The binder covers a largely helical patch on a bacterial deaminase, where hydrophobic side chains lie among charged ones. It is a 66-residue minibinder that meets this surface mainly with three strands and the loop at its tail. Every structure and outcome described here is computed, and none is measured.

Target sequence: MSAPIGPYSPIVRAGSLVVTSGQLGILPSETGPVLVEGGTSAQLRQALANALELLSSEALRIEDVIKATVFLVDMSEFANVNEVWIEFFAGHRPARTAIGVSALPLGASIEIELWAVDPSESSI

Starting binder: MEEILRQISGYELTDEDKRKIEAAIEEGVAIVNVREKSSGEPVLLLVFFDPKTREWSYKAYYRRPR

Predicted structure:
């Protein structure tokens, strides 16, 4: 089950610009979306996997991501966030904003959104 | 763990990659950067372990050269 949690699109394209909604570390289940266990790092790995699946549905790759926003409940986890980030993006370095928030949907510890530019939609 | 290693035998895995994949049993997903044996192409593997069904799966995403 992959239905959105609320009244929004999980991904939107406007020409060459493609943006995801905020992605959480959730998996589908028979009773609805469930947060993965294992804390912030596990949730981030799953959230990035979910985001990449959305980007792939638009034929985009990791390297097409130009901006990421990270919403984190416990800022002491920032080093762990960076560890997972390096695993996922490797040598690619999108612009990034990371901010602390009081709460996230479903009681999640981290949420991300990604912005990408489709290189096949060059203005030239 | 033998099941997933068989499924992804088309990719070159280091010992560290295998340790990360084994950790997915507790963490749900492993992220490993590998090369596809047949093409040499760089690939991001997302390797999933579903604790409810205890089944492995994976998704492979080709990366672009820098």
């Amino acid at each position: 089950m992959s239905a959105p949690i609320g009244p929004y699109s999980p991904i939107v394209r406007a020409g060459s610009l493609v943006v995801t909604s905020g992605q959480l570390g959730i998996l589908p289940s028979e009773t609805g979306p469930v947060l993965v266990e294992g804390g912030t790092s596990a949730q981030l790995r799953q959230a990035l996997a979910n985001a990449l699946e959305l980007l792939s549905s638009e034929a985009l790759r990791i390297e097409d991501v130009i901006k990421a926003t990270v919403f984190l409940v416990d800022m002491s986890e920032f080093a762990n966030v960076n560890e997972v980030w390096i695993e996922f993006f490797a040598g690619h370095r999108p612009a990034r904003t990371a901010i602390g928030v009081s709460a996230l949907p479903l009681g999640a510890s981290i949420e991300i959104e990604l912005w990408a530019v489709d290189p096949s939609e060059s203005s030239i | 763990m033998e099941e997933i290693l068989r499924q992804i035998s088309g990719y070159e895995l280091t010992d560290e990659d295998k340790r990360k994949i084994e950790a997915a049993i507790e963490e749900g997903v492993a992220i490993v950067n590998v090369r596809e044996k047949s093409s040499g192409e760089p690939v991001l593997l997302l390797v999933f372990f579903d604790p409810k069904t205890r089944e492995w799966s994976y998704k492979a995403y080709y990366r672009r050269p820098r």

At the start, binder V29, I31, L44, L46, F48 and Y61 lie over a surface that includes target R45, A49, L52, I62 and F88. Binder E27, K59, R63 and R64 form salt bridges with target R45, E53, E63 and D64, respectively. Each step makes one or more replacements in the baseline, the best design so far, and is judged against it.

## Step 1: Strands and tail

If the N33R/L44F/Y61F/R63K variant were made, would it lose grip on the target?

Yes, its predicted grip loosens greatly. In the baseline, binder N33 and R63 hydrogen-bond to the target backbone at E87 and F89, while binder L44 rests on target I62 and F88, and binder Y61 on target L52 and S56. The variant cannot be placed reliably, and no single replacement can be blamed.

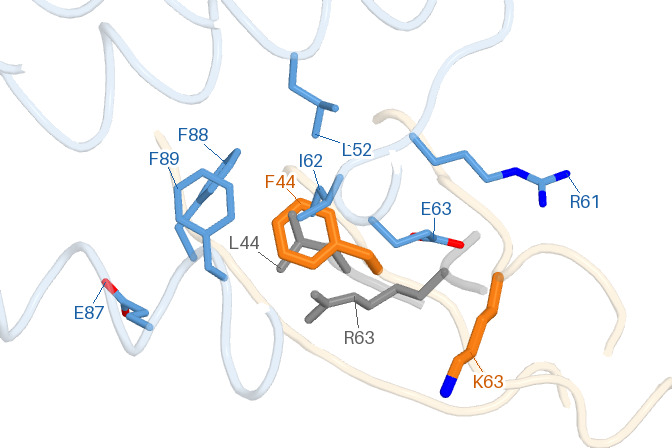
L44F and R63K near target I62, E63 and F88, with old side chains gray, new ones orange and target residues blue. Only one of the repeated predictions is pictured each time, with dashes for its possible hydrogen bonds; the discussion ignores those that don't recur across predictions.

## Step 2: Second helix and tail

What would you expect K20Y/R64Q to do to binding strength?

Probably weaken it, according to the prediction. Binder position 20 only grazes target E87 either way. Binder Q64 still lies against target R61 and E63, but loses the salt bridge to target D64 and the backbone hydrogen bond to E63, which may explain the decline.

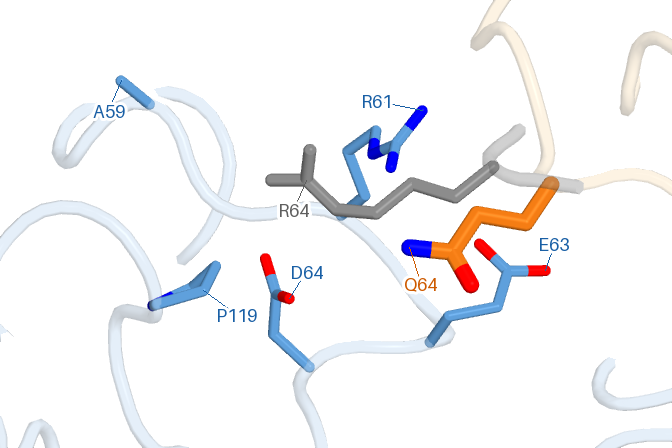
R64Q beside target R61, E63 and D64.

## Step 3: Position 44

In what direction, if any, would L44Y move binding?

Sharply downward, in the prediction. Leucine on the binder's second strand fits against target I62 and F88, whereas the tyrosine variant finds no dependable binding arrangement. A bulky ring with a polar tip plausibly suits this hydrophobic spot poorly.

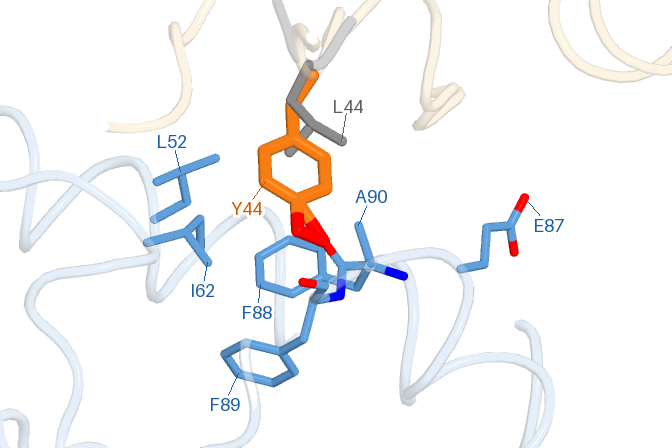
L44Y with target L52, I62 and F88.

## Step 4: Second and third strands

Does L44V/Y62L enhance binding to the target?

Yes, predicted binding improves, and this becomes the baseline. The smaller binder V44 keeps target I62 but lets go of F88, while binder L62 settles against target R61, which tyrosine hardly reaches. Either replacement could account for the gain.

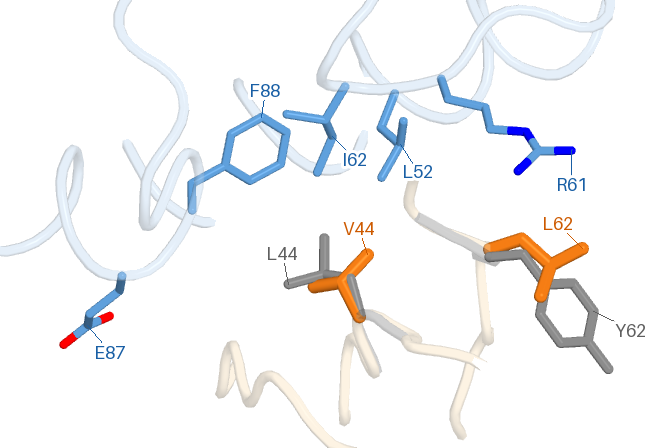
L44V and Y62L near target R61, I62 and F88.

## Step 5: Third strand and tail

Would the Y61Q/R66L variant lose its grip?

No, its modelled grip stays about the same, and the baseline stands. Binder Q61 trades tyrosine's contacts with target L52 and S56 for contact with target R61 and a hydrogen bond to the backbone of target I62. Binder L66 gains packing against target E63 and H92. Losses elsewhere, including binder K59's salt bridge to target E53, may cancel the gains.

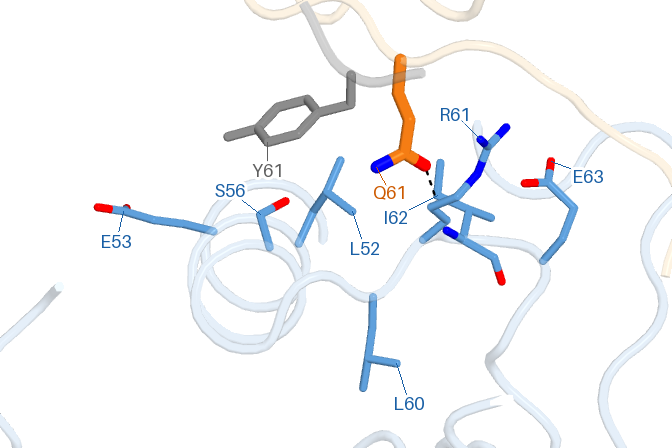
Y61Q among target L52, S56, R61 and I62.

## Step 6: Position 29

What should V29M do to binding strength, if anything?

It is predicted to strengthen it, and is carried forward. In the baseline, valine on the binder's first strand reaches only target R45, while methionine also covers Q46 and A49. The longer, flexible side chain seems to follow this target helix better, even though binder F48 loses its contact with target A49.

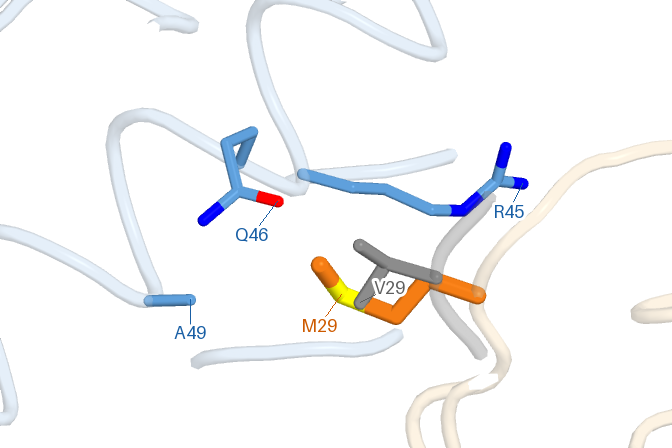
V29M beside target R45, Q46 and A49.

## Step 7: The tail arginines

Which way, if any, would R63K/R64L move binding?

Far downward, as computed. Binder K63 still touches target E63, but lacks arginine's salt bridge there, its packing on target I62 and its hydrogen bonds to target R61 and F89. Binder L64 cannot pair with target D64. Losing both salt bridges probably matters on this acidic stretch, though the two replacements' shares are unknown.

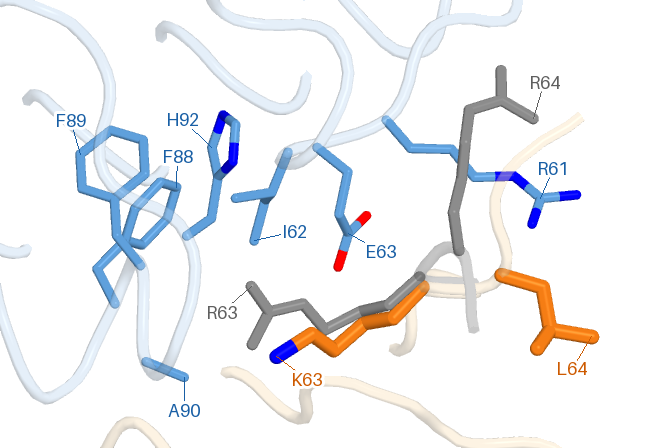
R63K and R64L near target R61, E63 and F89.

## Step 8: First and third strands

Does I31K/N33H/K59N/Y61V enhance binding?

No, predicted binding falls steeply, and the variant's position on the target is uncertain. In the baseline, binder I31 lies against target R45, E87 and F88, so lysine would put a charge into a packed site. The other replacements remove side chains that engage target E87, E53 and L52, and any of them could contribute.

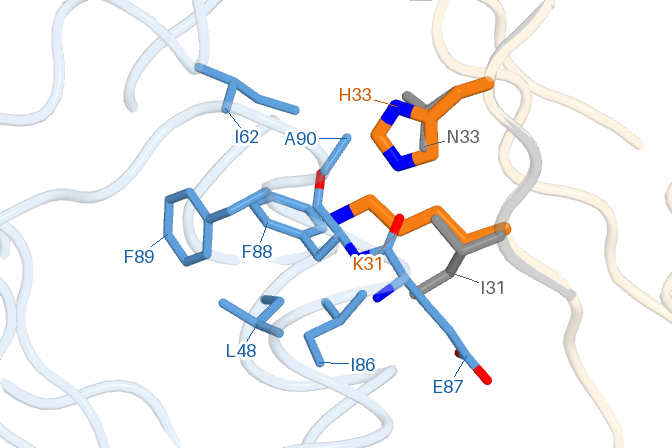
I31K and N33H, laid onto the earlier design's pose, near target E87, F88 and A90.

## Step 9: Position 44

If V44N were made, would the binder lose grip?

Yes, its expected grip is much looser. Binder V44 sits against target I62, but asparagine only brushes I62 and F88. Binder R63 also loses its hydrogen bond to target F89, although binder R64 gains packing on target D64. A polar amide likely gets little in return for shedding water beside hydrophobic residues.

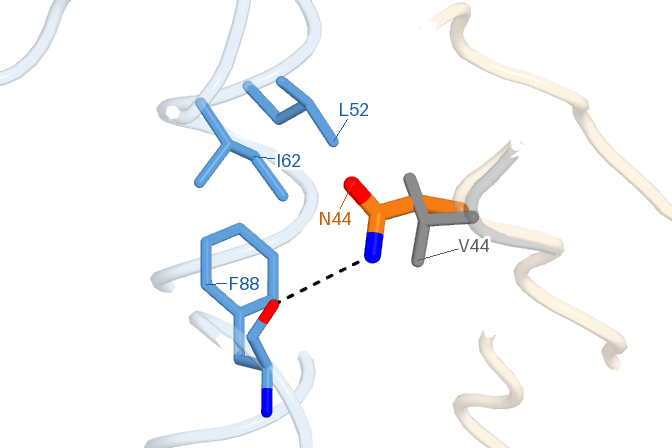
V44N with target L52, I62 and F88.

## Step 10: First strand and tail

What would you expect of N33M/R64H?

Much weaker binding, by prediction. Binder M33 touches target F88 and A90 but gives up the hydrogen bond to the backbone of target E87. Binder H64 offers target D64 a hydrogen bond in place of a salt bridge, and binder R63 loses its hold on target I62 and F89. The added packing apparently cannot repay these losses.

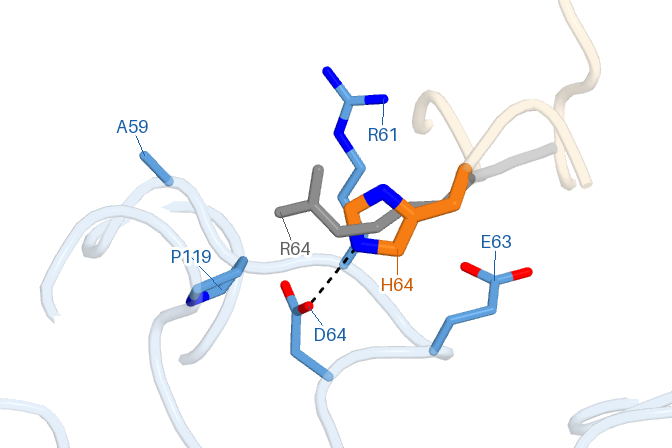
R64H beside target R61, E63 and D64.

## Step 11: First helix and strands

In what direction, if any, would E2D/E41L/F48N/L62Y move binding?

Upward in the prediction, making this the baseline. Binder positions 2 and 41 have no lasting contact with the target, and position 48 only skims target Q46 before and after. Restoring binder Y62 reduces contact with target R61. The contacts do not explain the gain.

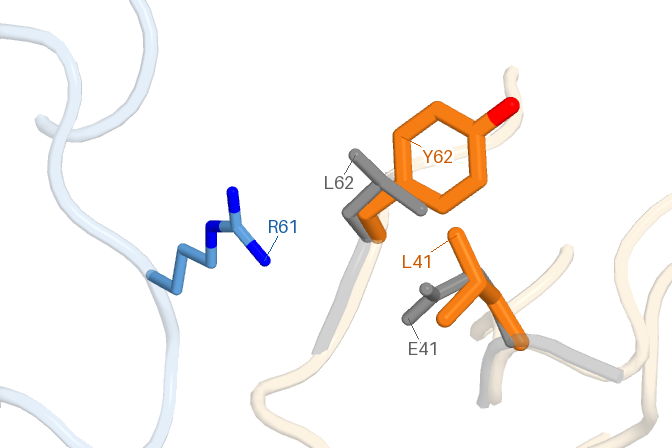
L62Y and E41L, with target R61.

## Step 12: Second helix and second strand

Does E27D/V44I enhance binding?

No, computed binding is essentially unaltered, and the pair is not kept. The shorter binder D27 loses the salt bridge to target R45, while binder I44 reaches target F88 as well as I62. The two effects may offset each other.

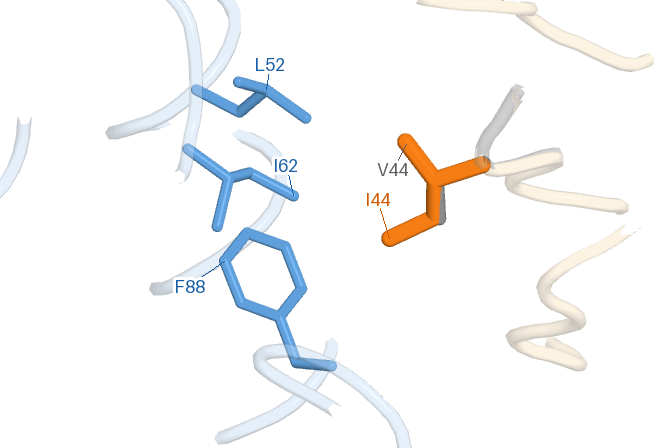
V44I with target L52, I62 and F88.

## Step 13: Position 61

Would the Y61N variant lose grip on the target?

Yes, its grip is predicted to loosen. Binder Y61 spreads across target L52, E53 and S56. Asparagine keeps L52 and hydrogen-bonds to S56, but no longer lies against E53. Even with new contacts from the binder's tail, this short amide seems not to make up for the broad ring.

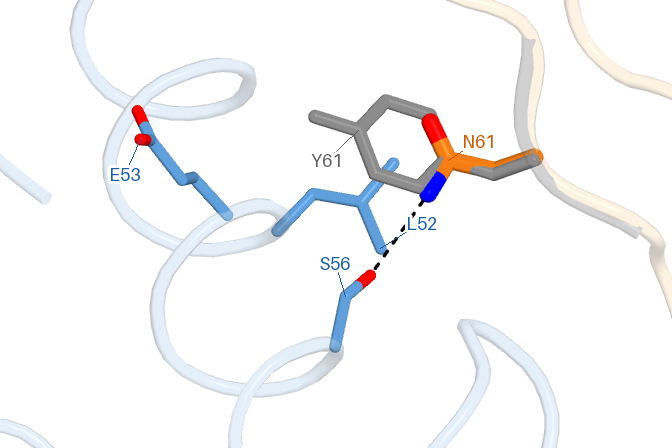
Y61N beside target L52, E53 and S56.

## Step 14: Helix, loop and strand

What might D2E/Q7E/T53K/S57T do to binding strength?

Probably nothing: the prediction is about level, and the baseline stays. None of these binder positions holds a steady contact with the target before or after, which fits the result.

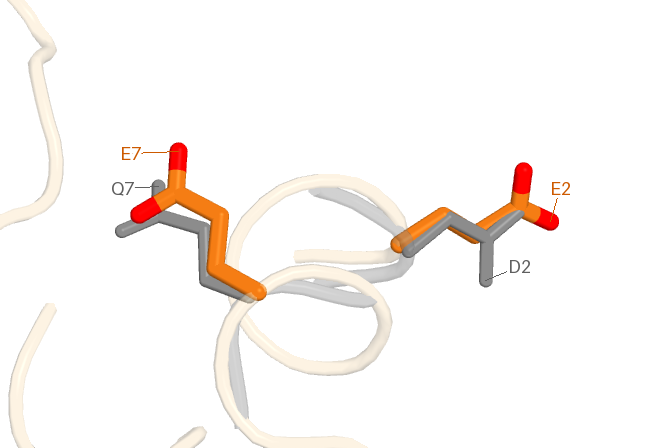
D2E and Q7E, with no target residue close enough to draw.

## Step 15: Second helix and strands

Which way, if any, would E27L/M29R/I31L/K59E shift binding?

Steeply downward in the model, with no trustworthy placement on the target. The baseline's salt bridges to target R45 and E53 depend on binder E27 and K59, and both are replaced. In the old arrangement, binder R29 would face target R45, and binder E59 would face target E53. Repulsion is a plausible cause, but no replacement is isolated here.

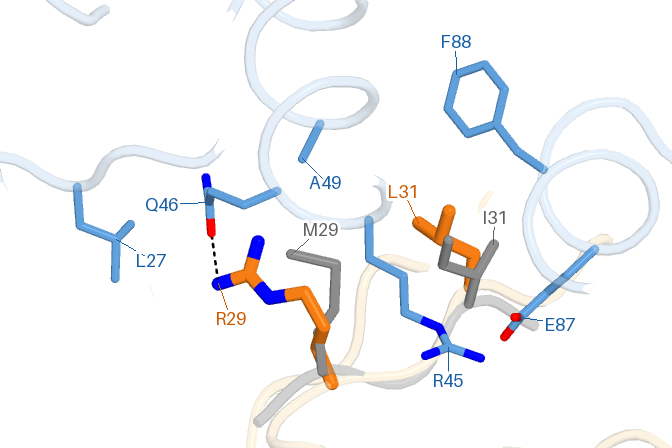
M29R and I31L near target R45, Q46, A49 and F88.

## Step 16: Second helix and third strand

Does E27R/Y61D enhance binding?

No, it greatly reduces predicted binding. Binder R27 puts a positive charge beside target R45, where glutamate forms a salt bridge. Binder D61 keeps target L52 but leaves E53 and S56 for R61 and I62, and binder R63 loses several contacts, including its salt bridge to target E63. Both the charge reversal and the disturbed tail may contribute.

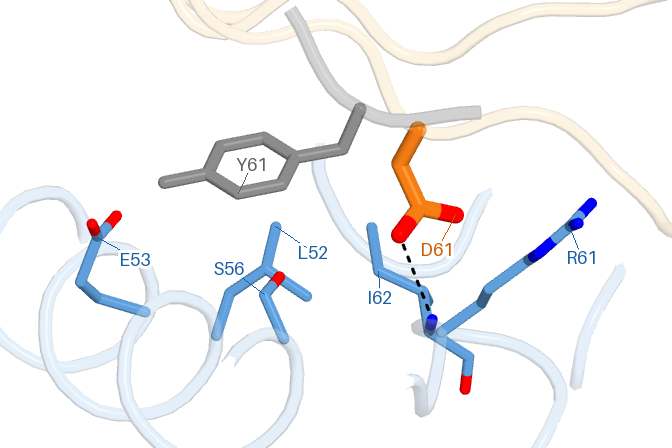
Y61D among target L52, S56, R61 and I62.

## Step 17: Position 31

If I31L were made, would the binder lose grip?

Yes, its modelled grip loosens. Both side chains touch target R45, E87 and F88, so the contacts leave the decline unexplained. Isoleucine branches next to the backbone, which may better suit the binder's strand or the shape of this site.

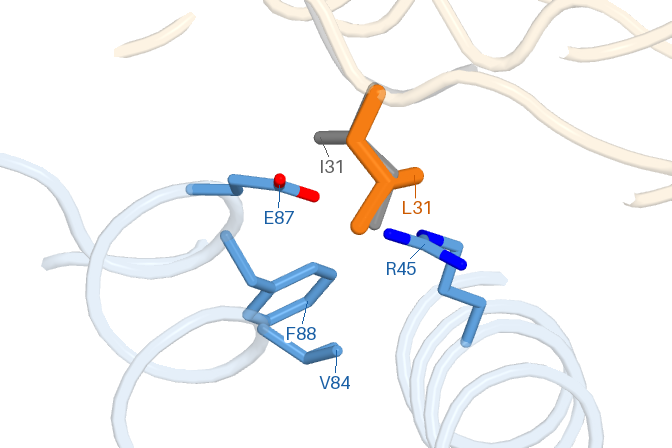
I31L beside target R45, E87 and F88.

## What does this target want?

The best design is the one from step 11, predicted to bind far better than the start. It carries E2D/V29M/E41L/L44V/F48N, with position 62 back at tyrosine.

Final binder: MDEILRQISGYELTDEDKRKIEAAIEEGMAIVNVREKSSGLPVVLLVNFDPKTREWSYKAYYRRPR

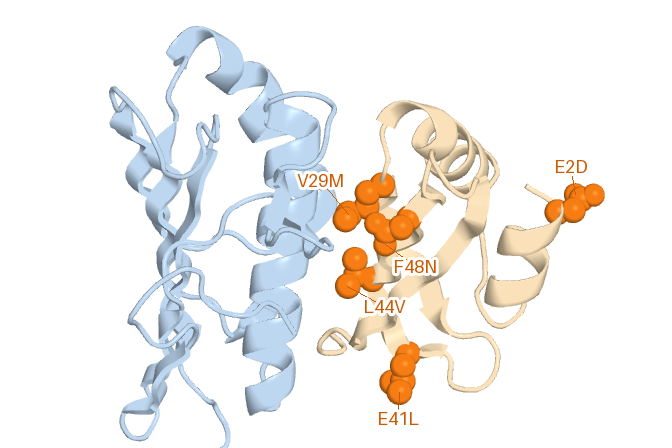
The final complex, with the target pale blue, the binder pale orange and side chains that differ from the start as orange spheres.

The predictions favor a binder whose strands present well-fitted hydrophobic side chains. Binder M29 spans target R45, Q46 and A49, binder L46 rests on A49, and binder I31 does better than leucine beside target F88. Binder position 44 suits an aliphatic residue such as valine against target I62, while tyrosine and asparagine fare badly. At binder position 61, tyrosine is favored over asparagine for covering target L52, E53 and S56, although glutamine holds level when paired with R66L.

Around this core, the predictions favor complementary charges: binder E27 with target R45, binder K59 with target E53, and binder R63 and R64 with target E63 and D64. Binder N33 and R63 add hydrogen bonds to the target backbone. These polar positions are changed only in combinations, so their separate worth is less certain, and the bridges from binder 27 and 59 can each be lost in a variant that holds level. On balance, the predictions favor keeping N33 and both tail arginines, and avoiding charge reversals opposite target R45 and E53.